The target was DNA protection during starvation protein, with the sequence: MMKQKYYQSPAEIASFSPRPSLADSKAVLNQAVADLSVAHSILHQVHWYMRGRGFMIWHPKMDEYMEEIDGYLDEMSERLITLGGAPFSTLKEFSENSQLKEVLGDYNVTIEEQLARVVEVFRYLAALFQKGFDVSDEEGDSVTNDIFNVAKASIEKHIWMLQAELGQAPKL

The starting nanobody, numbered sequentially along its chain, was: QLQLVESGGGLVQAGGSMRLSCAASRNVSSDILGWHRQAPGKQRELVAKIFVNFPDYADSVKGRFTISRDNTKNTVYLQMNSLKVEDTAVYYCAAEEFGGDDPYWGQGTQVTVSS

Predicted starting complex, target first:
Amino acid sequence: MMKQKYYQSPAEIASFSPRPSLADSKAVLNQAVADLSVAHSILHQVHWYMRGRGFMIWHPKMDEYMEEIDGYLDEMSERLITLGGAPFSTLKEFSENSQLKEVLGDYNVTIEEQLARVVEVFRYLAALFQKGFDVSDEEGDSVTNDIFNVAKASIEKHIWMLQAELGQAPKL
Amino acid sequence: QLQLVESGGGLVQAGGSMRLSCAASRNVSSDILGWHRQAPGKQRELVAKIFVNFPDYADSVKGRFTISRDNTKNTVYLQMNSLKVEDTAVYYCAAEEFGGDDPYWGQGTQVTVSS
């Protein structure tokens, strides 16, 4: 059998320039899939149960946040798939794996309390995205790193704007 | 309004192992949990912290110590292997809530590593 000399074997290429496992990047991407799914539900609840002064501004703003959250969910789940992973894909998996806690809807929660809840959800997401940035940087996955960095930047800007509405200095 | 109670400290010979536990008075699954230590005459330093299930370690303990959590027991653990005399310190459990300014601290547990 004639053996071509045009390229190295796959094993030789791997040993010369081994690709990292990307296990930590994939784990944070999948944690984000669960957390973004639950965050969307929390924003929907805030959207529905909000009452009081500021409603006409903040009710439609929740739709904008939900659309943004859905964008991150799609991008991060598809990045996970691209890396050979399998995203969480059922409501049970989202609920069981998310760190975000849900409560029953309550019309007596004030708009200020609703917005403070959204700040806490966004603070958690920003912290998770920072973790994704850190692990993907360590693993040399620049594409996943960029995805988390861009998402974190937008979420942090929202935290500032929400806290300004609450009369607070930004606290990331 | 969170209480943290450390346990598991004591005397151990160099090269030995020890596991610290920290029980929280409420659910801490959403908190950043950690272990810090303070040796005599030194500043308190971070040893390990865990966000969700993603740990971080100080360089001095990486590969020897393992942080873990059990959310069903509201407990964080520090498994310390290959202990050195320089690991001798009071070890403090810490919890950070999102939106909080300062972490909550436990009272500390003494770890003494003898040569």

All structures, and every judgement of stronger, weaker or unchanged binding, were computed rather than measured.

The first candidate combined Gly100→Leu and Asp101→Ser in the binder's CDR3. Gly100 had grazed target Lys171, with which Asp101 formed a salt bridge. The predicted result was poorer binding, so the starting design remained the template, the best design so far and the basis for further substitutions. Leucine still only grazed Lys171 and serine made no steady contact, suggesting that a charge pair had been lost without compensation.

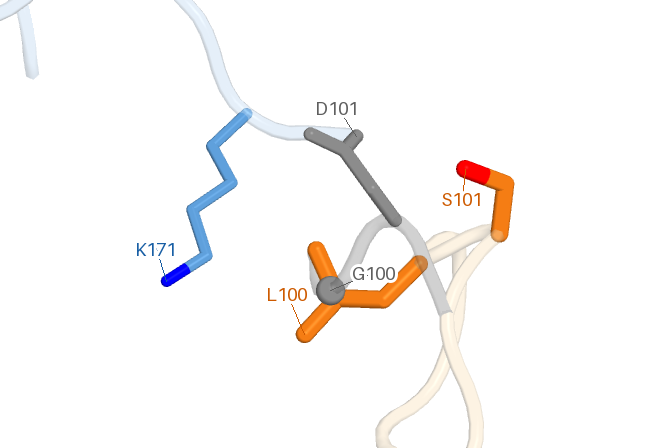
Gly100→Leu and Asp101→Ser near target Lys171, with the old binder laid onto the new pose, old side chains gray, new ones orange and target residues blue. Dashes in these pictures mark polar contacts in a single prediction; the discussion ignores those that don't recur across predictions.

Ser29→Asn in CDR1 was paired with Phe98→Val in CDR3. Ser29 had hydrogen-bonded to target Lys101, while Phe98 lay against the target's helical Tyr124 and Ala127. Following these substitutions, the target was expected to be bound better, and the candidate became the template. Asn29 rested on target Gln99, and Val98 on Arg123 and Ala127. Binder Ser30 exchanged its hydrogen bond to the Gln99 backbone for packing against Tyr124, and framework Asn71 gained a hydrogen bond to Gln99. Either substitution could have been responsible.

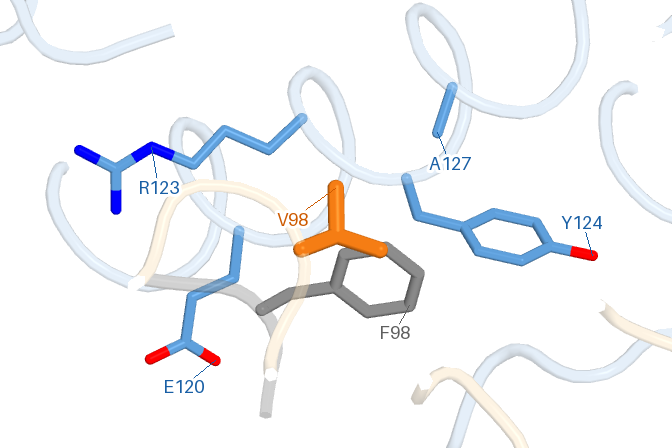
Phe98→Val beside target Glu120, Arg123, Tyr124 and Ala127.

Val98→Pro replaced the valine lying against target Arg123 and Ala127. Relative to the template, the modelled outcome was a gain in binding, and proline was carried forward. It kept both contacts and added Tyr124. Its compact ring probably fitted the helix surface, and its restricted backbone may have steadied CDR3.

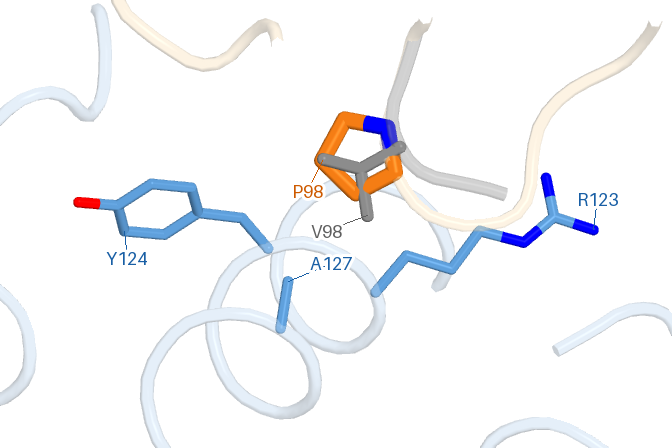
Val98→Pro with target Arg123, Tyr124 and Ala127.

Pro98→Val and Gly100→Arg altered the proline seated on target Arg123, Tyr124 and Ala127 and the glycine brushing Lys171. On balance, predicted binding was poorer, and the template stood. Valine gave up Tyr124, and arginine found no lasting partner. Because valine had already ranked below proline, the reversion probably accounted for at least part of the decline.

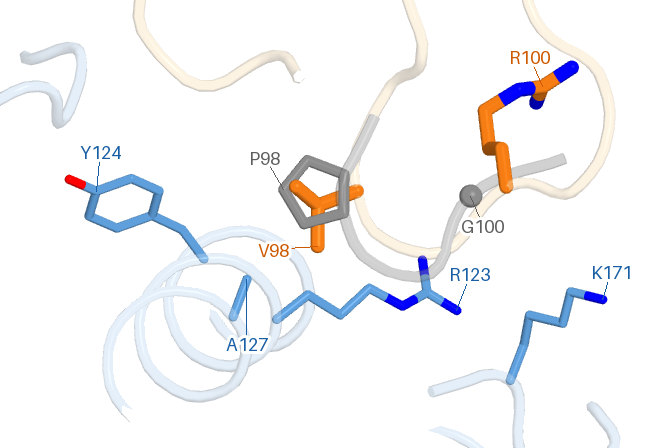
Pro98→Val and Gly100→Arg with target Arg123, Tyr124, Ala127 and Lys171.

Pro98→Met changed the same helix-facing proline, while Asp101→Gln replaced the salt-bridge partner of target Lys171. With both in place, the target was predicted to be bound less well than by the template, and neither was kept. Methionine reached only Arg123, and glutamine scarcely met Lys171. Reduced packing and the missing charge were both plausible causes.

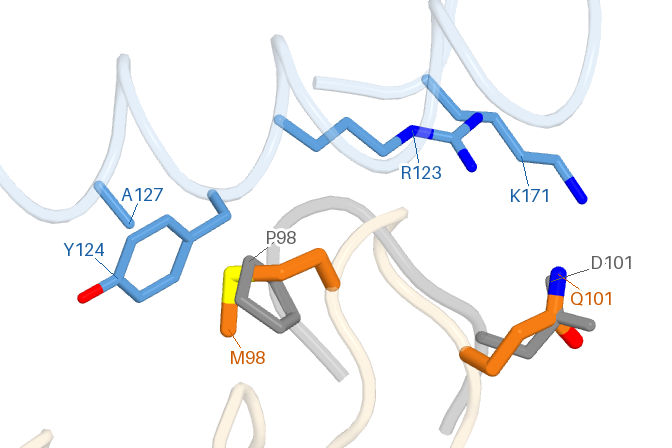
Pro98→Met and Asp101→Gln with target Arg123, Tyr124, Ala127 and Lys171.

In CDR2, Phe51→Tyr added a hydroxyl to a ring that lay against target Tyr124, Ala127 and Leu128. Against the template, the computed outcome was a large loss of binding, and phenylalanine stayed. The candidate could not be placed reliably on the target, so its contacts were unknown. A hydroxyl may have been too polar or too bulky for this largely hydrophobic patch.

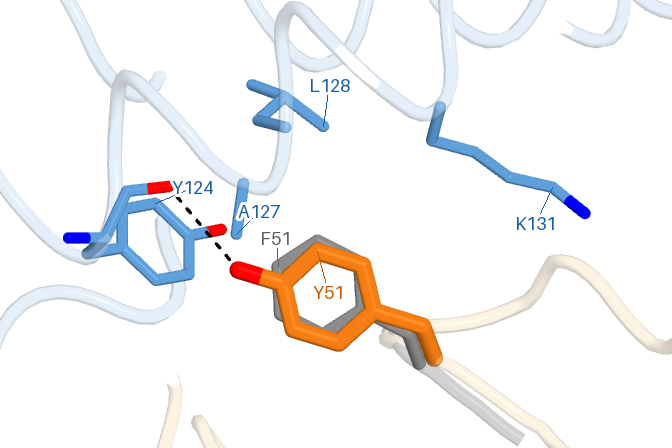
Phe51→Tyr with target Tyr124, Ala127, Leu128 and Lys131.

Phe54→Ile replaced another CDR2 ring, which spanned the target's helical Ala27, Val28, Gln31 and Lys131. The prediction came down to poorer binding, leaving the template unchanged. Isoleucine retained only Lys131, apparently lacking the reach to bridge both stretches of helix. Nearby, binder Phe51 gained target Lys131, binder Val52 traded Gln99 for Leu128, and binder Asp56 came close to the like charge of target Glu138.

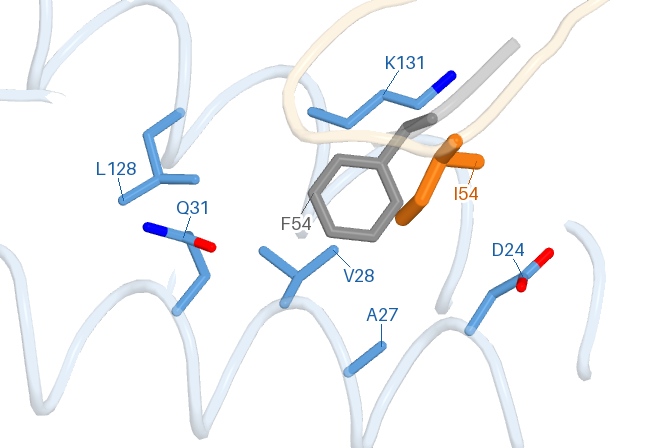
Phe54→Ile among target Asp24, Ala27, Val28, Gln31, Leu128 and Lys131.

Ser30→Phe and Phe54→Met were made together, replacing the serine against target Tyr124 and the ring across Ala27, Val28, Gln31 and Lys131. Afterwards, the target was expected to be bound far worse than by the template, and the pair was dropped. No dependable arrangement of the complex emerged. Crowding at position 30 or loss of the ring at 54 might have contributed, but there were no contacts to distinguish them.

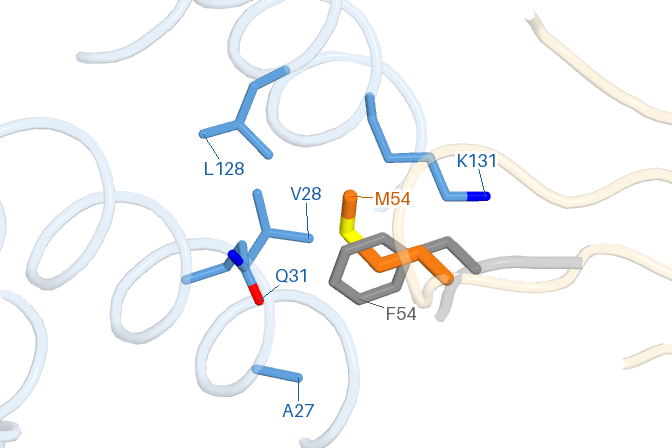
Phe54→Met with target Ala27, Val28, Gln31, Leu128 and Lys131.

Ser30→Met was combined with Gly100→Ile, at positions that had respectively rested on target Tyr124 and skimmed Lys171. Compared with the template, the predicted outcome was a gain in binding, and both substitutions were adopted. Met30 stretched from the target's loop residues Gln99 and Leu100 to its helical Glu120 and Tyr124. Binder Ile100 only brushed Arg123 and Lys171, and binder Asp101 lost its salt bridge. A flexible, nonpolar side chain filling the space between loop and helix offered a plausible explanation, although methionine was never tested alone.

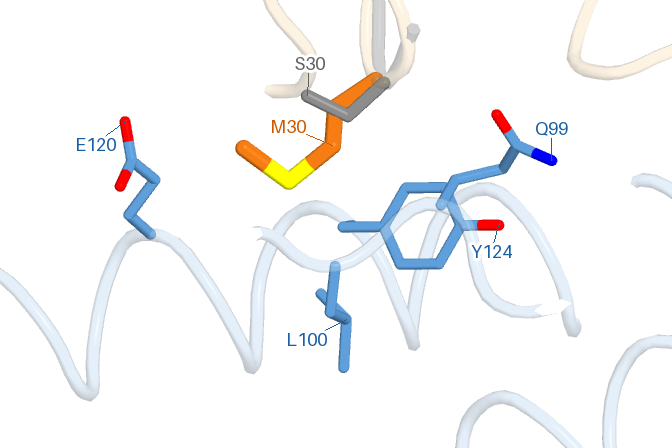
Ser30→Met with target Gln99, Leu100, Glu120 and Tyr124.

Asn29→Arg put a long, positively charged side chain where asparagine had leaned on target Gln99. In sum, modelled binding was about the same, and the template kept asparagine. Arginine lay against the same glutamine, which suggested that its extra length and charge found little to engage.

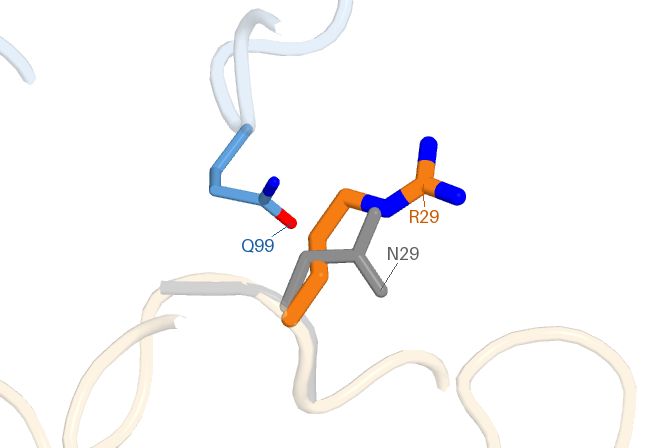
Asn29→Arg beside target Gln99.

Phe51→Trp enlarged the ring on target Tyr124, Ala127 and Leu128, and Ile100→Glu introduced an acid where isoleucine had lightly touched Arg123 and Lys171. Following this pair, the target was predicted to be bound far worse, and the template was retained. Yet tryptophan kept the old contacts and added Lys131, and Glu100 formed a salt bridge with Lys171. Binder Asn29 also gained a hydrogen bond to the target's Gln99 backbone, and binder Phe54 reached Leu128. Against this, binder Met30, Asp56 and Pro98 lost their respective contacts with target Glu120, Lys131 and Arg123. The larger ring may have displaced its neighbours, though its effect could not be separated from that of glutamate.

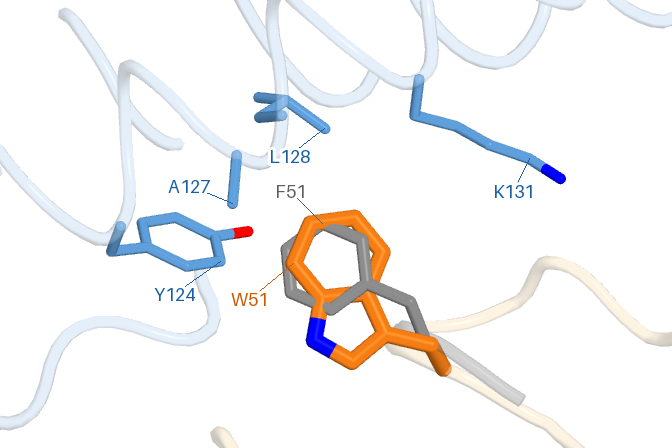
Phe51→Trp with target Tyr124, Ala127, Leu128 and Lys131.

Phe51→Thr exchanged the ring covering target Tyr124, Ala127 and Leu128 for a small polar side chain. With the template as the reference, the computed outcome was a loss of binding, and threonine was not kept. It touched only Lys131, and binder Met30 lost target Gln99. Leaving the hydrophobic patch uncovered was the likely cost.

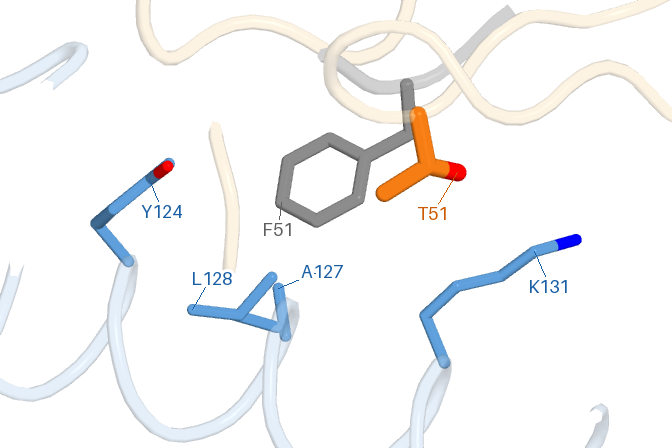
Phe51→Thr beside target Tyr124, Ala127, Leu128 and Lys131.

Pro55→His and Pro98→Arg replaced a CDR2 proline in marginal contact with target Lys131 and the CDR3 proline on Arg123, Tyr124 and Ala127. The overall prediction was much poorer binding, so both prolines stayed. The binder's position was too uncertain to assign contacts. Looser loops or repulsion between the new arginine and target Arg123 were possible reasons.

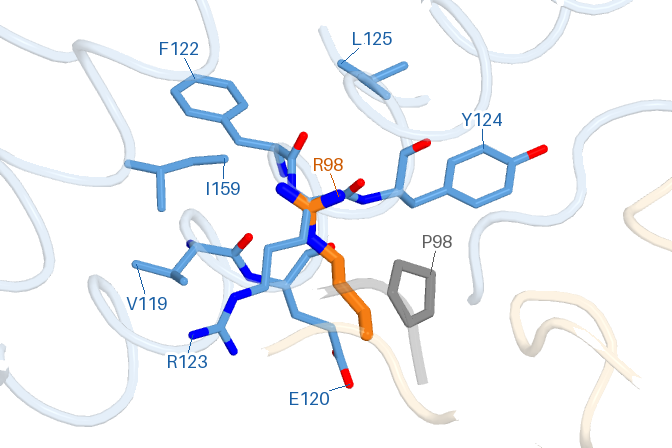
Pro98→Arg, with the variant laid onto the earlier design's pose, among target residues including Glu120, Phe122, Arg123 and Tyr124.

Asn29→Arg was next paired with Asp56→Ser. Asn29 had rested on target Gln99, and Asp56 in CDR2 had formed a salt bridge with Lys131. After these substitutions, the target was expected to be bound far less well than by the template, which remained in place. No trustworthy model of the complex was obtained. Since Asn29→Arg alone had made little difference, removal of the aspartate's charge was the likelier cause.

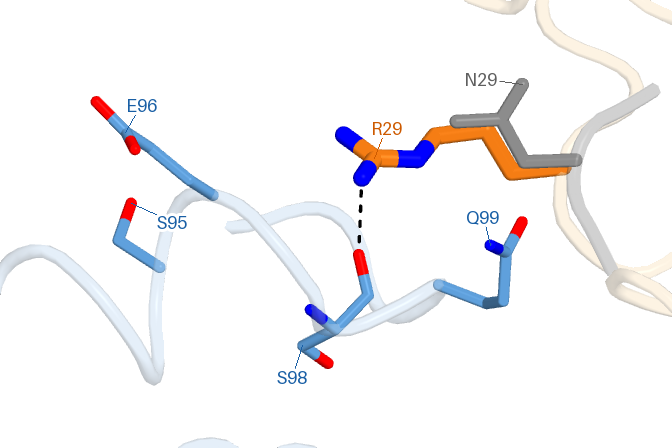
Asn29→Arg with target Ser95, Glu96, Ser98 and Gln99.

Phe51→Val put a small nonpolar side chain in place of the ring on target Tyr124, Ala127 and Leu128. Set against the template, the predicted outcome was a large loss of binding, and valine was discarded. Like threonine, it touched only Lys131, while binder Met30 lost target Gln99. Hydrophobicity without sufficient reach thus seemed inadequate, but the contacts did not explain why valine fared worse than threonine.

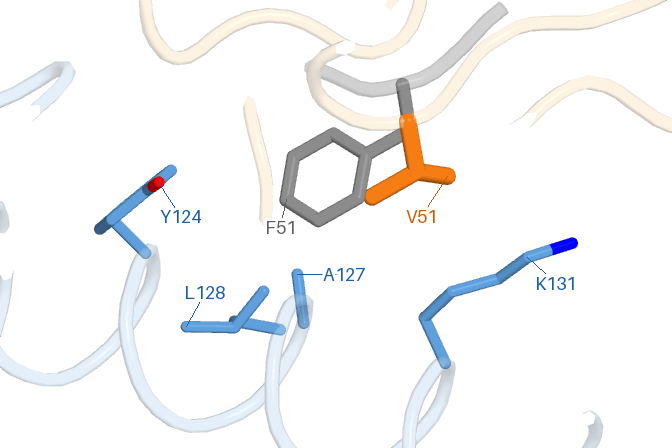
Phe51→Val with target Tyr124, Ala127, Leu128 and Lys131.

The best design overall carried Ser29→Asn, Ser30→Met, Phe98→Pro and Gly100→Ile. It ranked far above the starting nanobody, and its interface was predicted with confidence. Its sequence was: QLQLVESGGGLVQAGGSMRLSCAASRNVNMDILGWHRQAPGKQRELVAKIFVNFPDYADSVKGRFTISRDNTKNTVYLQMNSLKVEDTAVYYCAAEEPGIDDPYWGQGTQVTVSS

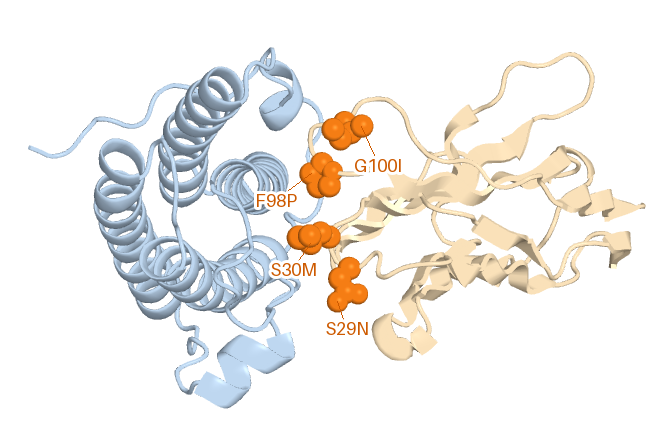
The whole final complex, with the target pale blue, the binder pale orange and side chains that differ from the start as orange spheres.

Taken together, the predictions favored a binder that covered the target's helical surface with closely fitted nonpolar side chains. Phenylalanine suited binder position 51, against target Tyr124, Ala127 and Leu128, and position 54, across Ala27, Val28, Gln31 and Lys131, with binder Val52 packed alongside. Compact proline suited position 98, and flexible methionine at 30, introduced together with isoleucine at 100, linked the target's loop to its helix. Among polar contacts, an acid at binder position 56 facing target Lys131 appeared worth keeping, while binder Asn29 and Asn71 met target Gln99. Position 29 also tolerated arginine, and the best design did without a salt bridge to target Lys171. The predictions argued against shrinking or hydroxylating Phe51 and against isoleucine at 54. On the weaker evidence of paired substitutions, they also disfavored tryptophan at 51, phenylalanine at 30 with methionine at 54, long side chains at 98 and removal of the charge at 56.